# SpaK and a nanobody: the surface around Phe34

A phenylalanine in a loop of SpaK, a type III secretion chaperone from Stenotrophomonas, helps form the surface that this page is about. Around it lie leucines, a valine, a cysteine and a histidine; further along come arginines and acidic residues. The binder is a nanobody, which meets this surface mainly with its second and third variable loops, CDR2 and CDR3.

Target, SpaK: MINLSKTLHDALIRLGCDRDTLDFDDRSDIVLNFTDIGELFIVPDQGDKVWLWGLLREMEVRDLQFRAQLFLEQLLAPSAYMASGAFGARSCDQGLQIGGLLDSVCLGDSEALGNALVDFHSRMHLMLESLR

Starting nanobody: QVQLVETGGGLVQAGGSLRLSCATSGFDVRYTVNGWYRQAPGKERELVASINVFGEPNYADSVKGRFTISRDNAKNTISLEMNSLKPDDTAVYYCNIRSNDRDGTENWGQGTQVTVSS

Computed backbone of the complex, before any changes:
């Protein structure tokens, strides 16, 4: 069995995060809060699947119209950490959801999971900066 | 070749301020854990402040609210703003950069002396 909680905890420690601010277990969605990108969701699912996604809050289609190239550059860039090979995007009630299913390599390797988190954080940061 | 150069140390009266700067070359600070450490005579080196890969700072209890760590990715520098200095802050201050790879390579500067007179 894969212990997501331990793998994630070890990953965050390697990235220099304070363990006292980590409040999660294997039974529920994990939310990481960042001052620059907001919330990052790590969502366990059936069959040892884990989803990773973030939210560009209150983003509308018209915002993409003027900034589409900058967004597409981040979405089209390949990702070794996503099972599909790339990040996906879809509309939802709260804005634009970015992310997808983590590649299984990330679920048992704290270095790989850490790299996945860094890559995702970087892409979200760049997408959010393009709206300003 | 990786090099770290600290500047900004010196002698200051209690209650005063100093700003330490760490210029780095041969290394990209954006994807590293960065820190300032200090070592007083006869004591072990201790962490003062760090900034993680995501840019989130962490501070030793003894300096919270008085010191601020920052990272400037464009200038490839790490800074420590020190306010309300106390004689107990007297030490040699070292800049540290640790990579996030499996080897965990650490790089240290030569240190800069901070002396706080009472």
């Amino acid at each position: 069995m894969i212990n997501l909680s331990k793998t994630l905890h070890d990953a965050l420690i390697r990235l220099g995060c304070d363990r006292d601010t980590l409040d999660f277990d294997d039974r529920s969605d994990i939310v990481l809060n960042f001052t620059d990108i907001g919330e990052l969701f790590i969502v366990p699912d059936q069959g040892d699947k884990v989803w990773l996604w973030g939210l560009l809050r209150e983003m509308e289609v018209r915002d993409l119209q003027f900034r589409a190239q900058l967004f597409l550059e981040q979405l089209l860039a390949p990702s070794a950490y996503m099972a599909s090979g790339a990040f996906g995007a879809r509309s939802c009630d709260q804005g634009l959801q970015i992310g997808g299913l983590l590649d299984s390599v990330c679920l048992g390797d704290s270095e790989a999971l850490g790299n996945a988190l860094v890559d995702f954080h970087s892409r979200m940061h760049l997408m959010l900066e393009s709206l300003r | 070749q990786v090099q770290l150069v600290e500047t900004g140390g010196g002698l200051v009266q209690a209650g005063g301020s100093l700003r330490l700067s760490c210029a780095t070359s041969g290394f990209d600070v954006r994807y590293t854990v960065n820190g300032w450490y200090r070592q007083a005579p006869g004591k072990e080196r201790e962490l003062v402040a760090s900034i993680n890969v995501f840019g989130e700072p962490n501070y030793a209890d003894s300096v919270k609210g008085r010191f601020t760590i920052s990272r400037d990715n464009a200038k490839n520098t790490i800074s420590l703003e020190m306010n309300s200095l106390k004689p107990d802050d007297t030490a040699v201050y070292y800049c540290n950069i640790r990579s996030n790879d499996r080897d965990g390579t650490e790089n240290w500067g030569q240190g800069t002396q901070v002396t706080v007179s009472s």

Residues are numbered sequentially along each chain, so antibody numbering schemes do not apply. Structures and outcomes alike are computed, from predicted complexes judged at the binding interface, and not measured. Whether any of these designs really binds is unknown.

In the starting design, Phe54 of CDR2 rests among target residues Leu15, Cys17, Phe34, Leu117, Val118 and His121. CDR3 runs past target Arg14 towards Asp109 and Glu111. Each variant below is built on the working design, the best so far.

## The CDR2 tip and the greasy patch

The first variant is a single swap, Val53→Leu. Val53 sits beside Phe54, shares a backbone-to-backbone hydrogen bond with target Leu15, and rests its side chain against Leu15 and Val118. What happens to predicted binding with Val53→Leu is that it goes down, so valine stays. The model does not settle where the new leucine sits. Leucine is larger than valine, and the extra bulk may be awkward here, though no contact confirms it.

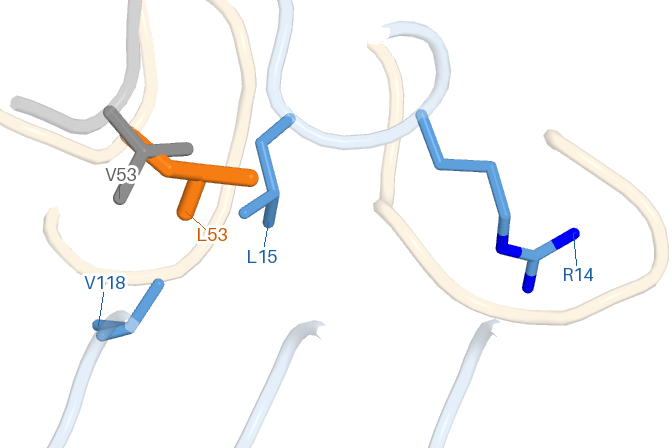
Val53→Leu near target residues Arg14, Leu15 and Val118, with the old side chain in gray, the new one in orange and the target in blue. Only one of the repeated predictions is pictured each time, with dashes for its possible hydrogen bonds; the text follows the consensus of the predictions, so the two can differ.

The next variant makes four swaps: Phe54→Thr, Glu56→Leu, Asn58→His and Arg102→Tyr. Phe54 fills the greasy patch, Glu56 is only marginally near Asn33, Phe34 and Thr35 of the target, and Asn58 has no lasting contact. Arg102, in CDR3, forms salt bridges with target Asp109 and Glu111, and its backbone hydrogen-bonds to Glu111. With these swaps applied, binding to the target is presumably much reduced, and all four are dropped. None of the new residues finds a reliable position. Threonine is smaller and more polar than phenylalanine, and tyrosine cannot replace arginine's positive charge; either could contribute, but the variant does not separate them.

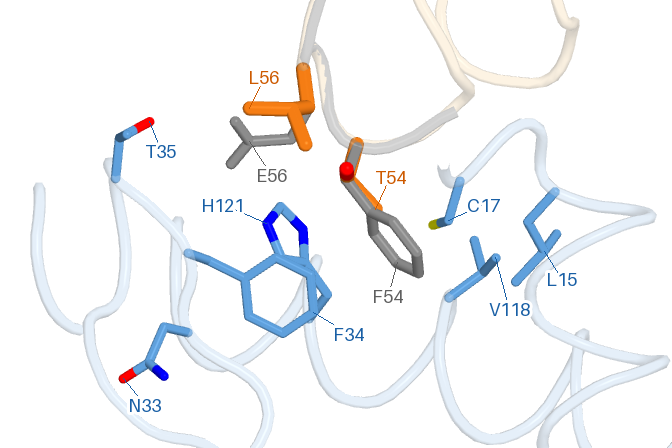
Phe54→Thr and Glu56→Leu, laid onto the earlier design's pose, near target residues Leu15, Cys17, Asn33, Phe34, Thr35, Val118 and His121.

A cleaner question comes from Phe54→Leu alone. The phenylalanine still touches Leu15, Cys17, Phe34, Leu117, Val118 and His121, and leucine is also hydrophobic, but it has no aromatic ring. Once this swap is made, the binder is predicted to grip the target far more loosely than the working design does, so Phe54 stays. The leucine has no dependable placement in the model. Being greasy is apparently not enough; the likely shortfall is the size and flat face of the ring.

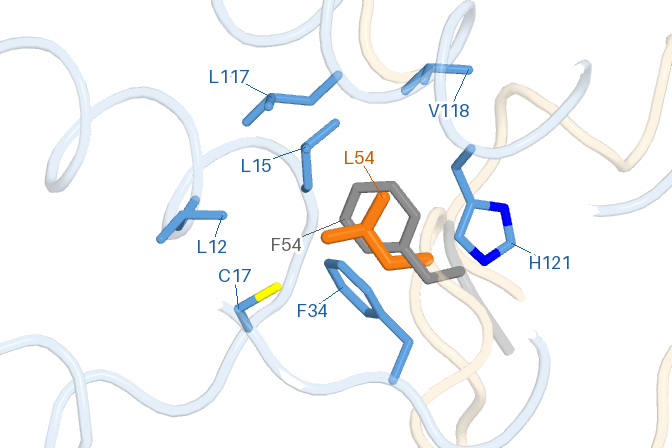
Phe54→Leu near target residues Leu12, Leu15, Cys17, Phe34, Leu117, Val118 and His121.

## CDR3 beside Arg14

Attention moves to CDR3 with Asn100→Pro. Asn100 rests on target Leu15 and hydrogen-bonds to target Asn115. What happens to predicted binding with Asn100→Pro is that it goes up, and Pro100 is carried forward. The bond to Asn115 is gone, but the proline's backbone now hydrogen-bonds to Arg14, and its ring lies against Arg14 and Leu15. Nearby, Arg102 also comes to rest on Glu111, while Asp101 sits close to that residue's like charge. Proline's rigid ring may help hold the loop in a shape that suits Arg14.

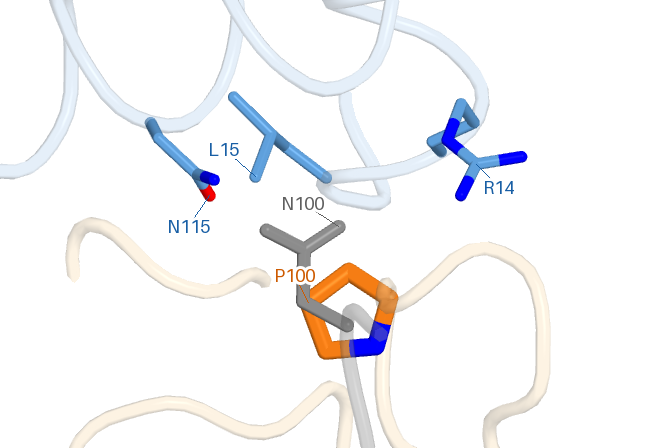
Asn100→Pro near target residues Arg14, Leu15 and Asn115.

## Both loops together

With Pro100 in place, Val53→Leu returns, now paired with Asp103→Ser. Val53 has the same contacts as before, with Leu15 and Val118; Asp103, in CDR3, has no steady contact with the target. With both swaps applied, binding to the target is presumably enhanced, and both are kept. Leu53 holds the backbone hydrogen bond to Leu15 and still rests on it, but no longer on Val118. The side chain of Arg98 gains a hydrogen bond to the backbone of Ile13. Glu56 loses its hydrogen bond to the backbone of Thr35 but also moves away from the like charge of Asp36, and Pro100 leaves Leu15. The gain cannot be assigned to either swap, and the contacts do not explain why leucine fares differently this time.

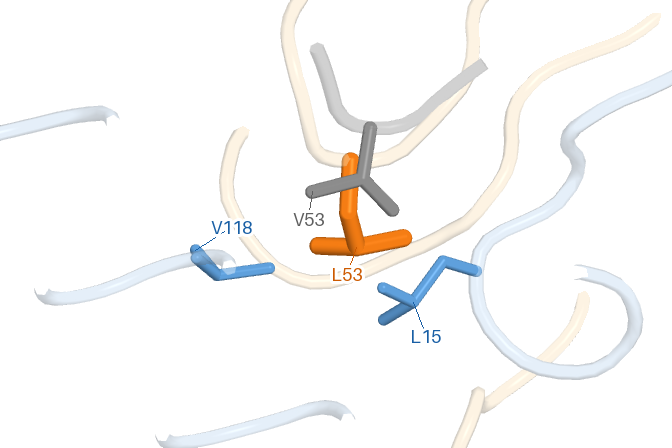
Val53→Leu, in the variant that also carries Asp103→Ser, near target residues Leu15 and Val118.

The following variant changes three neighbours in CDR1, Arg30→Glu, Tyr31→Asp and Thr32→Val, together with Arg102→Lys in CDR3. None of the three CDR1 residues has a steady contact in the working design. Arg102 has its salt bridges with Asp109 and Glu111, lies against Glu111, hydrogen-bonds to it through its backbone, and sits near the like charge of Arg14. Once these swaps are made, the binder is predicted to grip the target more tightly than the working design does, and all four are carried forward. Lys102 keeps only the backbone hydrogen bond to Glu111, and the CDR1 residues still touch nothing steadily. Relief from the like charge of Arg14 is one possible benefit, but the contacts leave the gain largely unexplained.

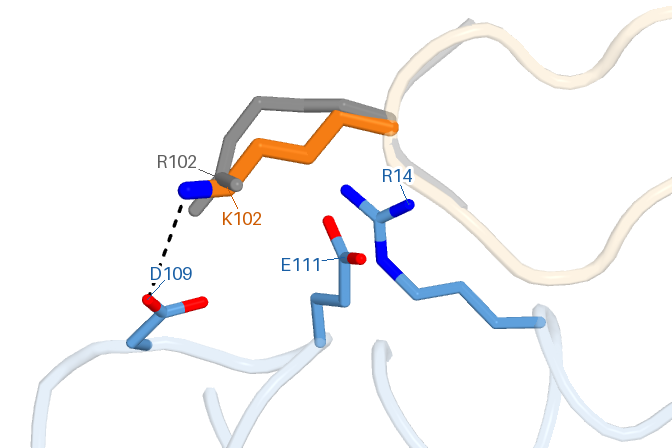
Arg102→Lys near target residues Arg14, Asp109 and Glu111.

Next come Asp28→Thr, Asp31→Arg, Leu53→Val and Lys102→Tyr. Asp28 and Asp31 make no steady contact, Leu53 holds Leu15, and Lys102 reaches Glu111 through its backbone. What happens to predicted binding with these swaps is that it goes down sharply, so the working design is unchanged. Val53 keeps the hydrogen bond to Leu15 and touches Val118 again. Arg31 only grazes Ser122. Tyr102 settles against Arg14, but the backbone bonds from position 102 to Glu111 and from Asp101 to Arg14 both disappear. Losing these CDR3 bonds may matter, though four swaps share the result.

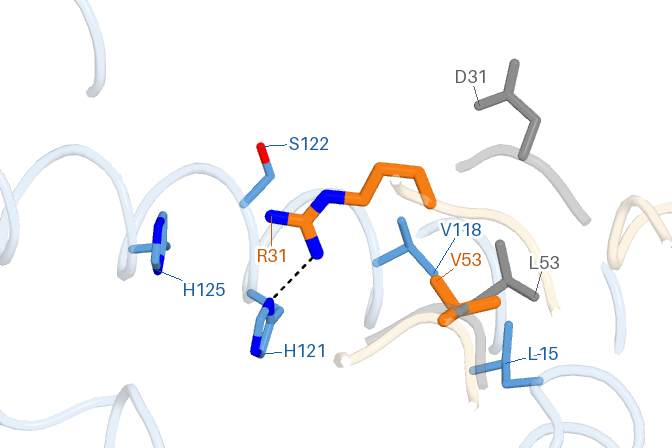
Leu53→Val and Asp31→Arg near target residues Leu15, Val118, His121, Ser122 and His125.

## The glycine turn and its surroundings

Another variant combines Val33→Pro, Asn52→Arg, Phe54→Leu and Arg98→Gly. Val33, in CDR1, rests on target Gly16; Asn52, in CDR2, rests on Gly16 and Cys17. Phe54 fills its usual patch. The side chain of Arg98 hydrogen-bonds to the backbone of Ile13 and Arg14, although it lies near the like charge of Arg19. With the four swaps applied, binding to the target is presumably far weaker, and none is kept. No new residue has a trustworthy position. Phe54→Leu is already predicted to be very costly alone, so the other three cannot be judged here; glycine, at least, has no side chain to replace Arg98's bonds.

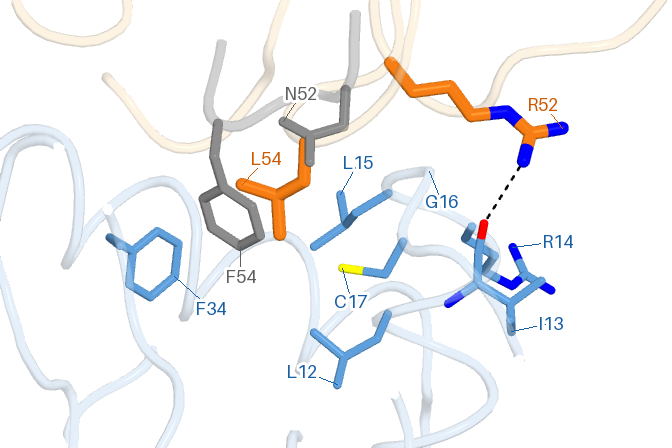
Phe54→Leu and Asn52→Arg near target residues Leu12, Ile13, Arg14, Leu15, Gly16, Cys17 and Phe34.

Leu53→Thr, Phe54→Ile, Glu56→Arg and Lys102→Arg are then tried together. Leu53 holds Leu15, Phe54 fills the patch, Glu56 now rests on Phe34, and Lys102 has its backbone bond to Glu111. Once these swaps are made, the binder is predicted to grip the target much more loosely than the working design does, and they are dropped. The model cannot place the replacements with confidence. Isoleucine, like leucine, lacks an aromatic ring, which may be part of the trouble, but the shares of the four swaps are unknown.

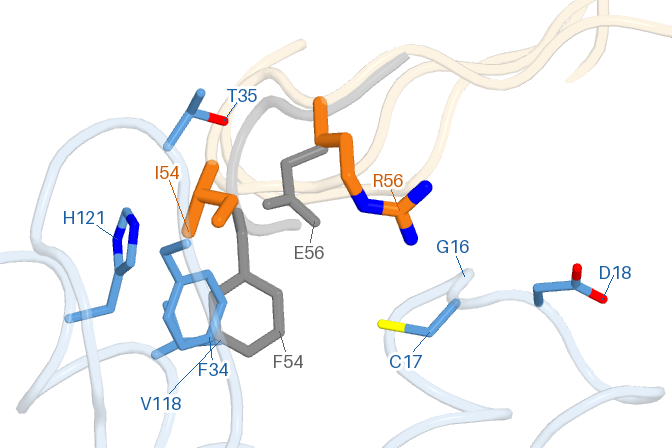
Phe54→Ile and Glu56→Arg, laid onto the earlier design's pose, near target residues Gly16, Cys17, Asp18, Phe34, Thr35, Val118 and His121.

A different foursome is Asn52→Gly, Phe54→Asn, Arg98→Thr and Pro100→Ala. The old residues touch, in turn, Gly16 and Cys17; the greasy patch; the backbone of Ile13 and Arg14; and, by a backbone hydrogen bond, Arg14. What happens to predicted binding with these swaps is that it falls a long way, so all four original residues remain. Again the new contacts are unresolved. Asparagine is polar where Phe54 is greasy, a plausible contributor, but the variant isolates nothing.

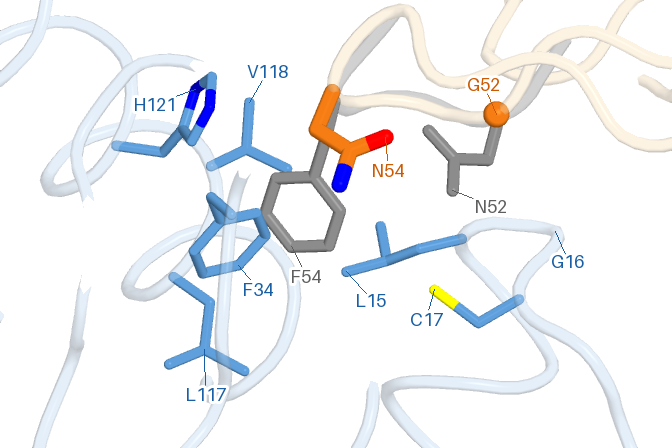
Phe54→Asn and Asn52→Gly, laid onto the earlier design's pose, near target residues Leu15, Gly16, Cys17, Phe34, Leu117, Val118 and His121.

## The backbone bond to Leu15

Leu53→Pro is a single swap. Leu53 gives the working design its backbone-to-backbone hydrogen bond with Leu15 and some side-chain contact with the same residue. With Leu53→Pro applied, binding to the target is presumably greatly reduced, and leucine stays. Pro53 touches both Leu15 and Val118, but the hydrogen bond is lost. So are Val33's contact with Gly16, Arg98's bond to Ile13 and Pro100's backbone bond to Arg14, while Pro100 and Asp101 gain looser contacts with Arg14, Leu15 and Glu111. Proline's ring restricts the backbone, which may be why the bond to Leu15 does not form.

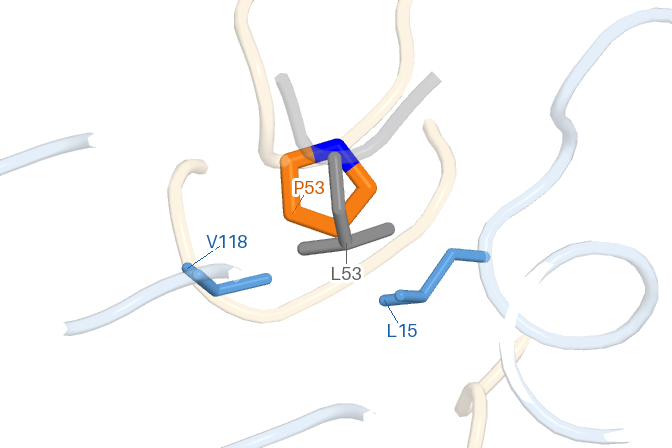
Leu53→Pro near target residues Leu15 and Val118.

Asn52→Asp, Leu53→Ile, Phe54→Val and Asp101→Gly come as a set. Asn52 touches Gly16 and Cys17, Leu53 holds Leu15, Phe54 occupies the patch, and the backbone of Asp101 hydrogen-bonds to Arg14. Once the set is made, the binder is predicted to grip the target far more loosely than the working design does, and it is set aside. None of the four new side chains is placed reliably. Valine is much smaller than phenylalanine and may leave the patch underfilled; the other effects stay hidden.

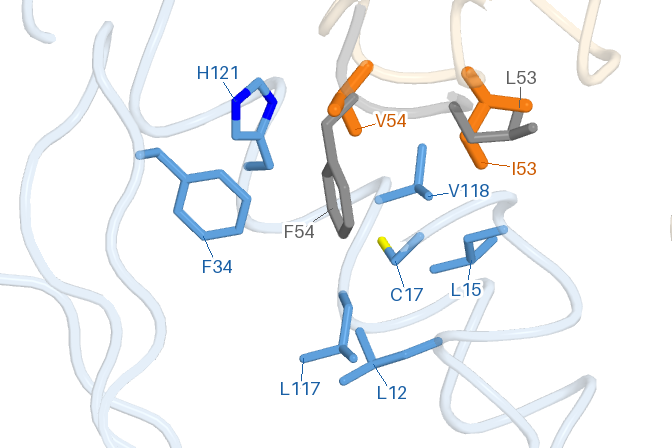
Phe54→Val and Leu53→Ile, laid onto the earlier design's pose, near target residues Leu12, Leu15, Cys17, Phe34, Leu117, Val118 and His121.

## Revisiting both contact centres

Pro100→Asn puts the starting residue back at position 100 and changes nothing else. The proline's backbone hydrogen-bonds to Arg14. What happens to predicted binding with Pro100→Asn is that it goes down, though not drastically, and Pro100 remains. The asparagine lies against Arg14 but loses the backbone bond. This agrees with the earlier swap in the other direction and suggests that proline's rigidity helps here.

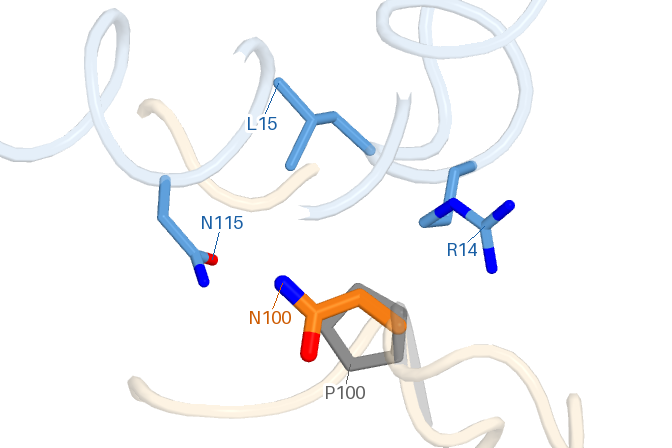
Pro100→Asn near target residues Arg14, Leu15 and Asn115.

Phe54→Ser, also alone, replaces the large ring among Leu15, Cys17, Phe34, Leu117, Val118 and His121 with a small polar side chain. With this swap applied, binding to the target is presumably reduced by a wide margin, and phenylalanine stays. The serine's position is uncertain. It is probably too small and too polar to fill a greasy patch.

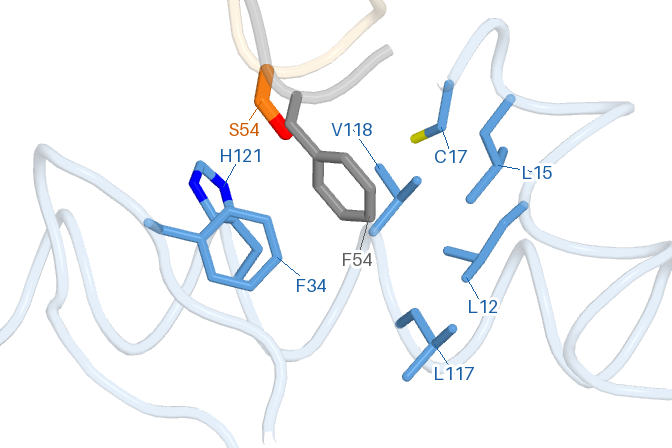
Phe54→Ser, laid onto the earlier design's pose, near target residues Leu12, Leu15, Cys17, Phe34, Leu117, Val118 and His121.

Val33→Ile, Leu53→Val, Pro100→Phe and Lys102→Tyr alter all three loops. Val33 touches Gly16, Leu53 holds Leu15, and the backbones of Pro100 and Lys102 bond to Arg14 and Glu111. Once these swaps are made, the binder is predicted to grip the target much more loosely than the working design does, so they are not carried forward. The model gives no firm contacts for the new residues, and nothing shows which swap does the damage.

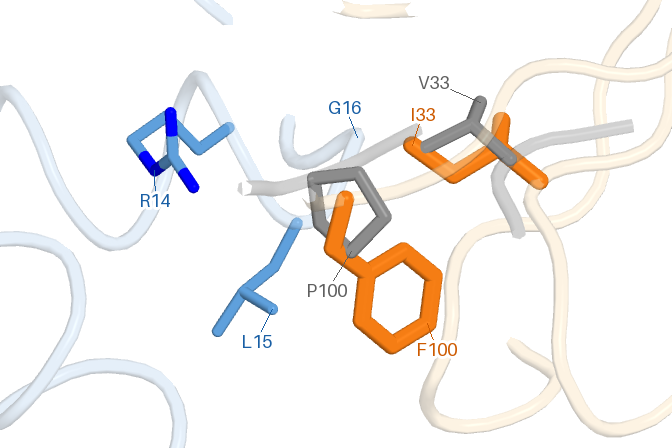
Val33→Ile and Pro100→Phe near target residues Arg14, Leu15 and Gly16.

Leu53→Phe, Phe54→Tyr, Pro100→Ala and Asp101→Ser change two neighbours in each loop. Leu53 and Phe54 hold Leu15 and the greasy patch; the backbones of Pro100 and Asp101 both bond to Arg14. What happens to predicted binding with these swaps is that it drops heavily, and the working design stands. No new contact is clear. Tyrosine keeps an aromatic ring but adds a polar hydroxyl, so it remains untested on its own merits.

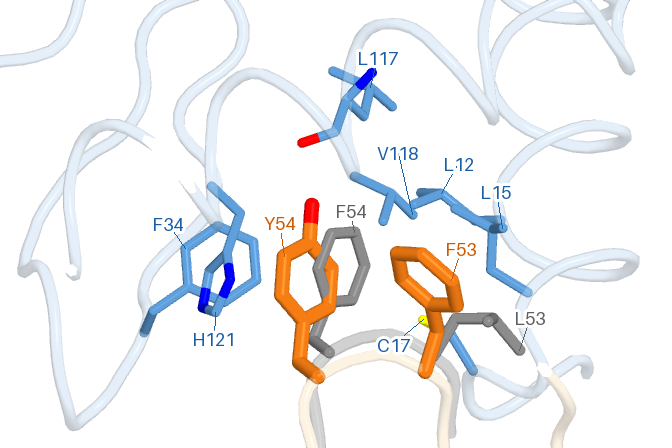
Phe54→Tyr and Leu53→Phe, laid onto the earlier design's pose, near target residues Leu12, Leu15, Cys17, Phe34, Leu117, Val118 and His121.

## What this surface wants from a binder

The best design overall is the one carrying Glu30, Asp31, Val32, Leu53, Pro100, Lys102 and Ser103. Its binding is predicted to be far better than the start's.

Final nanobody: QVQLVETGGGLVQAGGSLRLSCATSGFDVEDVVNGWYRQAPGKERELVASINLFGEPNYADSVKGRFTISRDNAKNTISLEMNSLKPDDTAVYYCNIRSPDKSGTENWGQGTQVTVSS

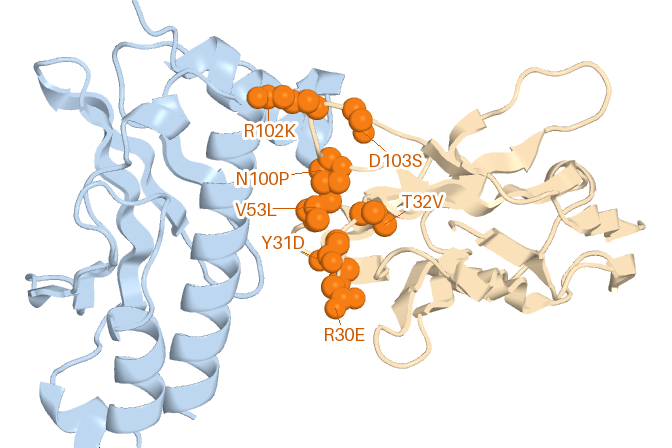
The whole final complex, with the target in pale blue, the nanobody in pale orange and the side chains that differ from the start as orange spheres.

The predictions favor, above all, a phenylalanine at binder position 54, set among target Leu15, Cys17, Phe34, Leu117, Val118 and His121. Leucine and serine each cost a great deal there alone, so both greasiness and an aromatic ring seem to count. Tyrosine is unresolved.

At position 53, they favor a residue that keeps the backbone bond to Leu15, and proline is best avoided. Leucine is in the best design, but it looks worse than valine in the starting context and better only alongside Ser103 and Pro100, so it is no general rule.

At position 100, proline beats asparagine in both directions, with its backbone bonded to Arg14. Alanine and phenylalanine are tried only in mixed sets. Lysine at 102 is compatible with the best prediction even without arginine's salt bridges, but its own share is unknown, as are those of the CDR1 swaps.

Val33, Asn52, Glu56, Arg98 and Asp101 support the modelled interface around Gly16, Cys17, Phe34, Ile13 and Arg14. Every set that changes one of them does much worse, but always with other swaps present. Keeping them is the cautious choice, and testing them singly would teach more.